# Fitting a helical minibinder to a C40 family peptidase

A protein surface that mixes small nonpolar side chains with charged ones poses a double problem: a binder has to cover the greasy patch closely while leaving the surrounding charges with either water or a partner. The site on this target, a C40 family peptidase from Betaproteobacteria, was such a surface, and the binder was a helical miniprotein of 66 residues.

Target sequence, possibly one domain of the protein: MAGRAPAVPATRPPLDLDPAGREASVAQAMLLVNTPYRYGGNTPQGGFDCSGLVYYVFSQVAEGAARRLPRSTAQWAAATVPVQEAALQRGDLVFFNTTGAAFSHMGIYVGGGQFVHAPSTGGTVRKEAVAGRYFGPRYQGGRRVFAA

Starting binder: MTPEERVKAELRELFERFFRGARGASSRRRVRKRRAMLARALVLLESLPDEEEQERAAAELRRLRA

A model of the two together, with the target as the first chain:
């Protein structure tokens, strides 16, 4: 190992969703801006937590993969392939440490240095800068959901 | 009509056409239609130069879905 250990592979192959869904995932995320945060939520009607938003977005645009979609933040991290920040593409996932625990928060990268997420109780789905004042220092990595 | 008002109207028509066209479609066909509709919606939203205009236009569709 050349200086650091790679992430431990998941027990099953990473997700490789049809890239035809990439722009649609971004659109779906953008259309959900201002939806209330709800702990445990994964629907527009009931509200979203951070991983519930991601779950819902991909459930709407992924062909044939809905039963394989992760629900928790940790499960999403385990099911996806790391991507360098400089190589982020729209529809990639971005992860943060917001609680002291690794991969404790996530959102969907929408380009231009921005991501959409469901932040916390009392908040709403919103677009924020990856390298912004709060999230920048907490950034833990990007991960790719779509096949090449 | 302002650009924002035109985009809102076009988004409304786009979503209404999707809902009509998706009735009775298979699960796979419905996902493909949704992807196409969403991709076109993104083009419309991003044609607005101001993020506030984009957010207002997106919020209009959320209300229609309710």
């Amino acid at each position: 190992m050349a200086g650091r250990a790679p992430a431990v592979p998941a027990t099953r192959p990473p997700l490789d969703l049809d890239p035809a869904g990439r722009e649609a995932s971004v659109a779906q995320a953008m259309l959900l801006v201002n939806t209330p945060y709800r702990y445990g939520g994964n629907t527009p009607q009931g509200g979203f937590d951070c991983s519930g938003l991601v779950y819902y977005v991909f459930s709407q645009v992924a062909e044939g993969a809905a039963r394989r979609l992760p629900r928790s933040t940790a499960q999403w991290a385990a099911a996806t392939v790391p991507v360098q920040e400089a190589a982020l593409q729209r529809g990639d996932l971005v992860f943060f440490n917001t609680t002291g625990a690794a991969f404790s928060h996530m959102g969907i990268y929408v380009g231009g240095g921005q991501f959409v997420h469901a932040p916390s109780t009392g908040g709403t789905v919103r677009k924020e800068a990856v390298a912004g004042r709060y999230f920048g220092p907490r950034y833990q990595g990007g991960r790719r959901v779509f096949a090449a | 009509m302002t650009p924002e008002e035109r985009v809102k109207a076009e988004l409304r028509e786009l979503f209404e056409r999707f809902f009509r066209g998706a009735r009775g479609a298979s699960s796979r066909r419905r996902v493909r239609k949704r992807r196409a509709m969403l991709a076109r919606a993104l083009v419309l939203l991003e044609s607005l130069p101001d993020e506030e205009e984009q957010e207002r236009a997106a919020a209009e569709l959320r209300r229609l879905r309710a």

All structures and binding outcomes described here were predicted by computer, and none was measured.

In the starting model, binder helix 2 laid L38 and L42 across a target helix bearing A24, V26 and A27, while binder F15, L45, A58 and L61 gathered around target L31. At the rim, binder arginines paired with target E63, and binder glutamates with target R90 and K127. Each candidate carried one or more swaps and was compared with the working design, meaning the best design up to that point.

## The charged rim and the middle of helix 2

The first candidate combined R32Q, R34K and E46A, and was predicted to bind far worse. Binder R32 had formed a salt bridge with target E63, R34 had hydrogen-bonded to target Q60, and E46 had paired with target R90. No reliable pose emerged. Removing two charge pairs was a plausible cause, but the blame could not be divided among the swaps.

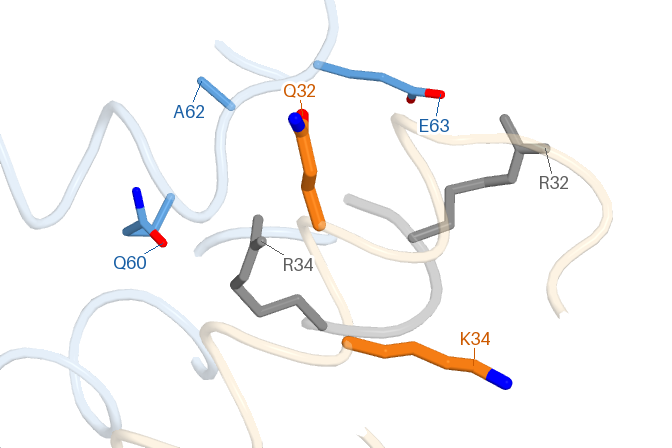
R34K and R32Q laid onto the earlier pose near target Q60, A62 and E63, with old side chains gray, new ones orange and target residues blue. In every panel, a dashed line is a polar contact in that particular model; the text follows the consensus of the predictions, so the two can differ.

With E46R alone, predicted affinity decreased sharply. The swap put a positive side chain where a negative one had met target R90, and the binder could no longer be placed with confidence. A salt bridge had probably turned into a repulsion.

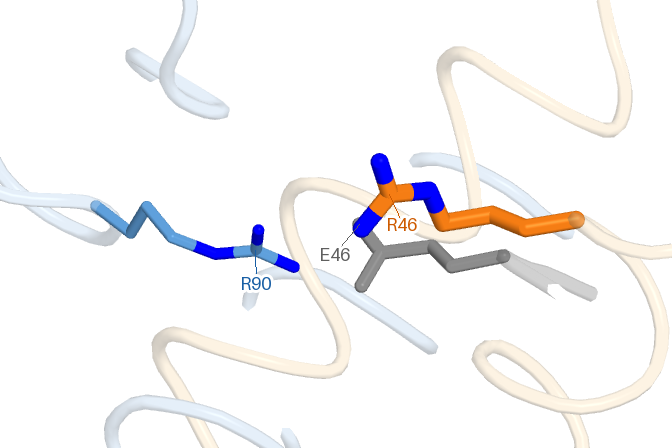
E46R laid onto the earlier pose, beside target R90.

Pairing L42W with R65Q greatly reduced predicted binding. Binder L42 had rested against target E23, V26 and A27, whereas R65, on helix 3, had only grazed target P44 and Q45. Tryptophan may have been too bulky for the leucine's place, though with two swaps and no dependable pose this remained an inference.

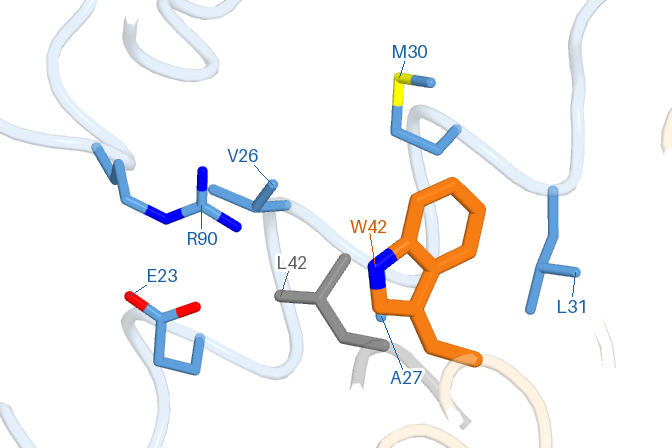
L42W among target E23, V26, A27 and M30.

A candidate carrying R32K, L38S and E51Q was predicted to bind much worse, and its placement was uncertain. Binder L38 had covered target A24, A27 and Q28, a largely nonpolar stretch that a small, polar serine would shield poorly. The other swaps altered a partner of target E63 and removed the charge facing target K127, so any of the three could have contributed.

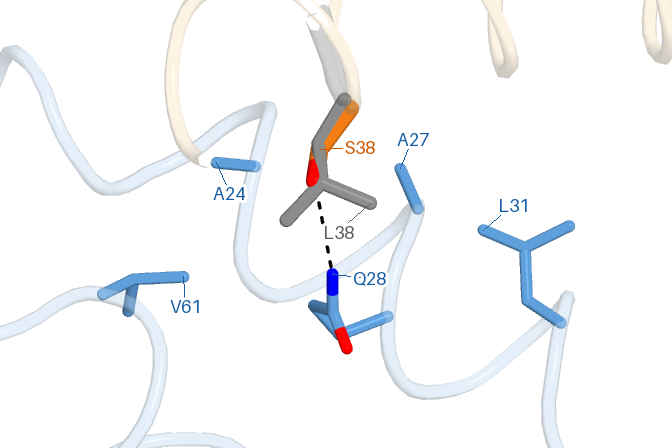
L38S facing target A24, A27 and Q28.

E51D, on helix 3, was predicted to be helpful. The glutamate had both lain against target K127 and formed a salt bridge with it, and the aspartate kept just the bridge. Being one carbon shorter, it may have held the same charge pair at a smaller cost in flexibility. E51D entered the working design.

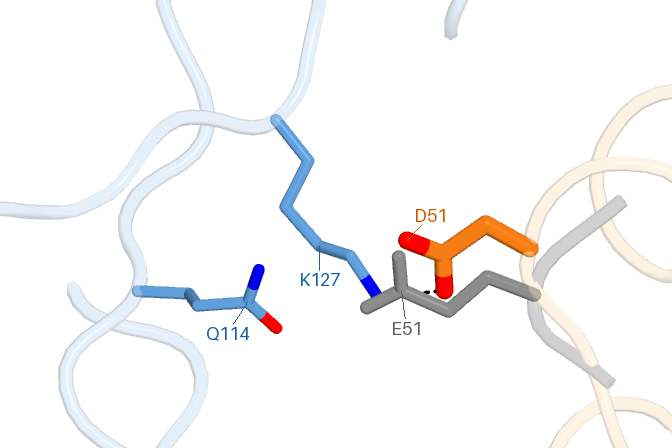
E51D near target K127 and Q114.

## The start of helix 2 and the interface edges

Together, V31H, K33L and R35I left predicted binding essentially unchanged. Binder H31 touched target A62 as well as the valine's partners, V61 and E63. I35 kept the arginine's contact with target A24 and V61, but gave up its salt bridge to D18 and its hydrogen bond to the V61 backbone. Position 33 had no lasting contact either way, and binder R28, R32 and R34 each lost an interaction. The swaps were not kept.

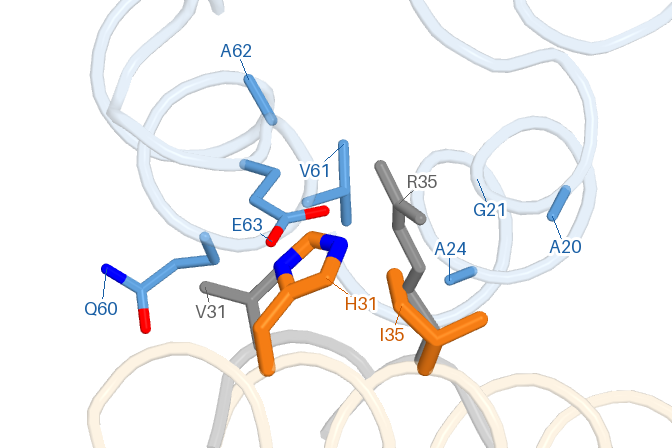
R35I and V31H near target A24, V61, A62 and E63.

V31H and R35I without K33L were predicted to bind far worse than the working design. They replaced two residues that had leaned on target V61, and no trustworthy pose resulted. The contacts did not explain why the outcome depended so much on position 33, which had not engaged the target.

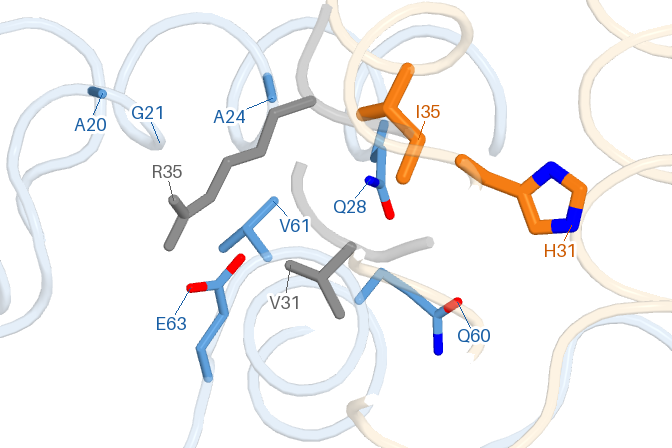
R35I and V31H with target A24, Q60, V61 and E63.

The combination of L42V, D51E and R65L was predicted to be harmless, but brought no gain and was set aside. Binder V42 reached target A27 but no longer E23 or V26, E51 still paired with target K127, and L65 brushed target L31. Other contacts shifted, with binder L45 meeting target M30 and binder F15 leaving target L31. Gains may have offset losses.

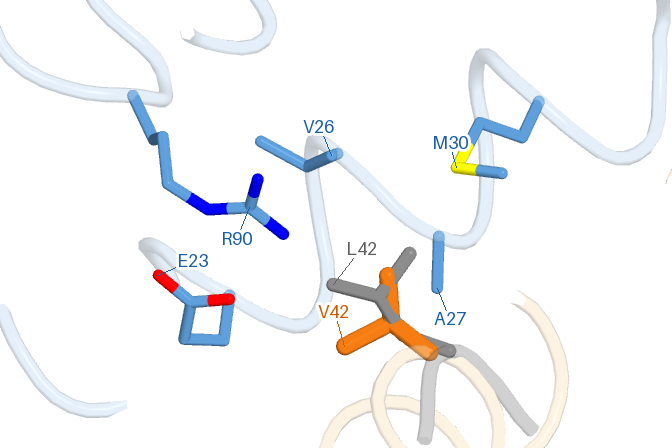
L42V opposite target E23, V26 and A27.

On its own, K33L made no appreciable difference to predicted affinity. Neither lysine nor leucine at this helix 2 position held a steady contact with the target. Binder R62 gained a hydrogen bond to the backbone of target L31, without evident benefit, and K33 stayed.

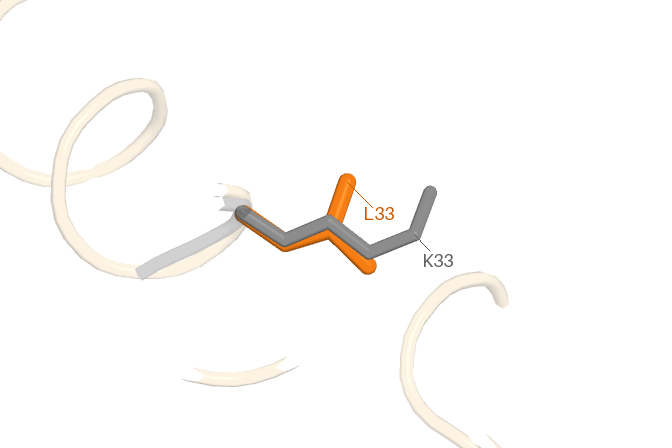
K33L, with no target residue near enough to be drawn.

V31H alone was predicted to be very harmful. Valine had contacted target V61 and E63, but histidine kept only E63. Binder R34 also lost its hydrogen bond to the backbone of target Q60, although binder L61 gained contact with target L31. In this setting, the ring seemed to sacrifice nonpolar contact without earning a hydrogen bond in return.

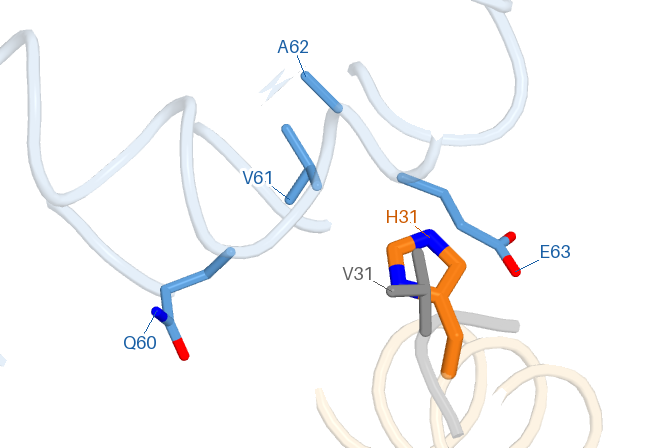
V31H beside target Q60, V61, A62 and E63.

When V31H and R35I came with R65M, predicted binding improved. Binder H31 now hydrogen-bonded to the backbone of target V61 and A62 while resting on V61 and E63, and I35 sat against target A24 and V61. M65 only skimmed target L31. Elsewhere, binder L61 gained a contact, while binder F15, R28 and L38 each lost one.

Only R65M separated this candidate from the earlier V31H and R35I pair, so it mattered in this background, although its faint contact did not reveal why. All three swaps joined E51D in the working design.

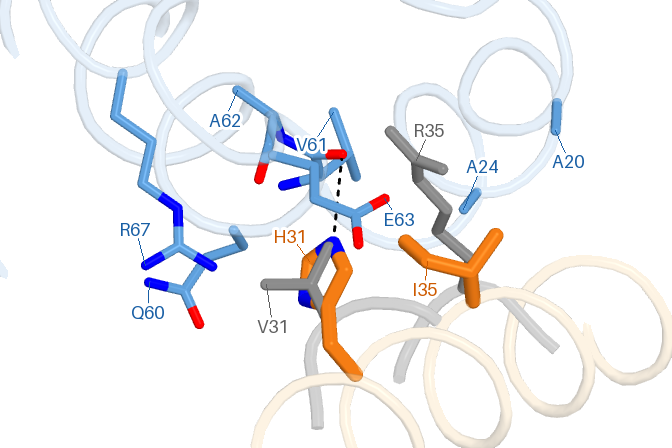
R35I and V31H alongside target A24, V61, A62 and E63.

## The nonpolar patch and its surroundings

L38Q with Q54Y caused a large drop in predicted affinity and left no convincing pose. Binder L38 had covered target A24 and A27, while Q54, on helix 3, had scarcely reached target M30 and K127. Alanine side chains offer an amide no hydrogen-bonding partner, so a polar residue at 38 was again a suspect, though it was never tested alone.

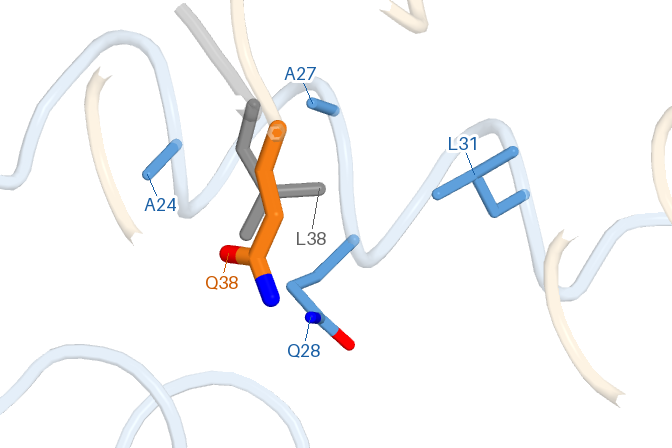
L38Q facing target A24, A27, Q28 and L31.

Predicted binding was about the same after R62Q. Glutamine preserved this helix 3 position's contact with target L31 but lost the arginine's hydrogen bond to that residue's backbone, suggesting that the bond contributed little. The working design kept R62.

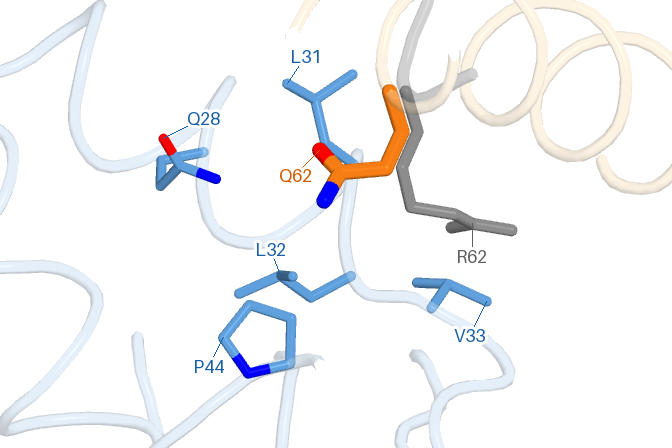
R62Q near target L31, L32 and V33.

The reversal H31V was predicted to bind worse. The histidine's hydrogen bonds to the backbone of target V61 and A62 vanished, and the binder took a different pose in which valine had no stable contact. Histidine was therefore favored alongside I35 and M65, although valine had been favored alongside R35 and R65. The value of a swap depended on the rest of the sequence.

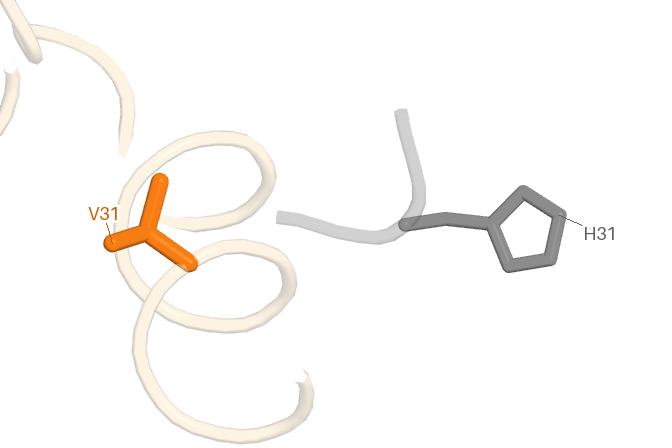
H31V, with the old binder laid onto the new pose and no target residue close enough to draw.

A58E, on helix 3, strongly reduced predicted binding. Alanine had sat against target L31, whereas glutamate found no lasting partner and the binder shifted to another pose. A longer, charged side chain was probably hard to accommodate against a leucine, where it would shed water without gaining a countercharge.

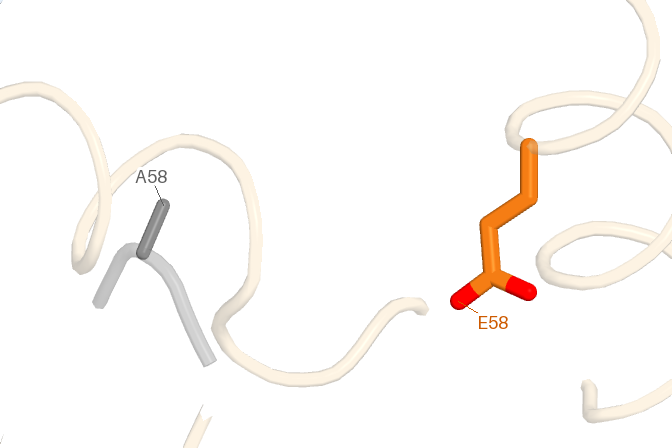
A58E, with the old binder overlaid on the new pose and no target residue within drawing range.

With L45I and E52A, predicted affinity increased. Neither position 45 on helix 2 nor position 52 on helix 3 touched the target consistently, before or after. The only new interaction brought binder E46 near the like-charged target E23, so the contacts did not account for the gain. An effect on the binder's own helices was possible, but neither swap could be credited separately. Both were kept.

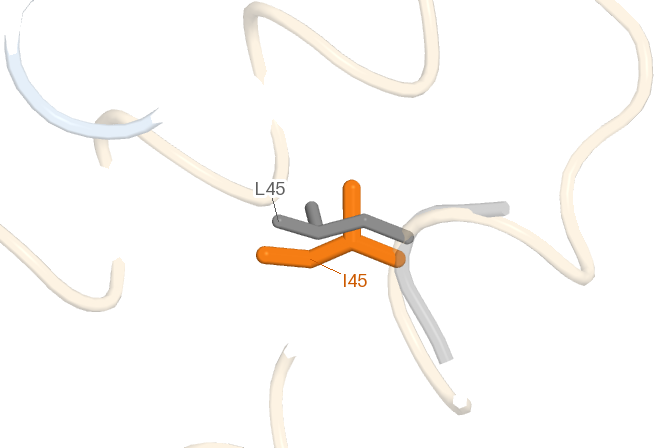
L45I, with no target residue close enough to appear.

## The whole interface

The best design overall carried V31H, R35I, L45I, E51D, E52A and R65M. It was predicted to bind far better than the starting binder, and its interface was modelled with confidence.

Final binder: MTPEERVKAELRELFERFFRGARGASSRRRHRKRIAMLARALVLIESLPDDAEQERAAAELRRLMA

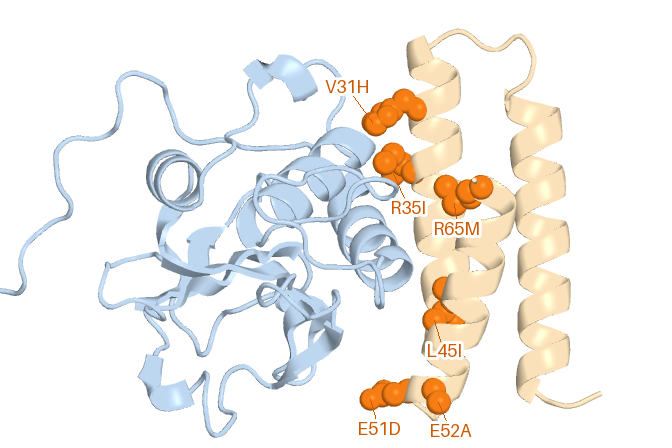
The final complex, with the target pale blue, the binder pale orange and side chains that differ from the start as orange spheres.

The predictions favored a nonpolar center of well-matched size: binder I35, L38 and L42 along the target helix bearing A24 and A27, and a small A58 with L61 against target L31. At the rim, they favored an acid at binder position 46 for target R90 and a short aspartate at 51 for target K127. The best design also retained binder R28 for target E63 and binder R34 for target Q28 and Q60. Histidine at binder position 31, bonding to the backbone of target V61, was an advantage only in the company of I35 and M65. Positions 33 and 62 tolerated the single swaps tried, while M65 and the I45 and A52 pair helped for reasons that direct contacts left unclear.

The clearest things to avoid, by these predictions, were a positive charge facing target R90, a glutamate at 58 against target L31, and histidine at 31 without its supporting swaps. Candidates with several swaps also argued, less directly, against a polar residue at 38, a bulky ring at 42, and stripping several charge pairs from the rim at once.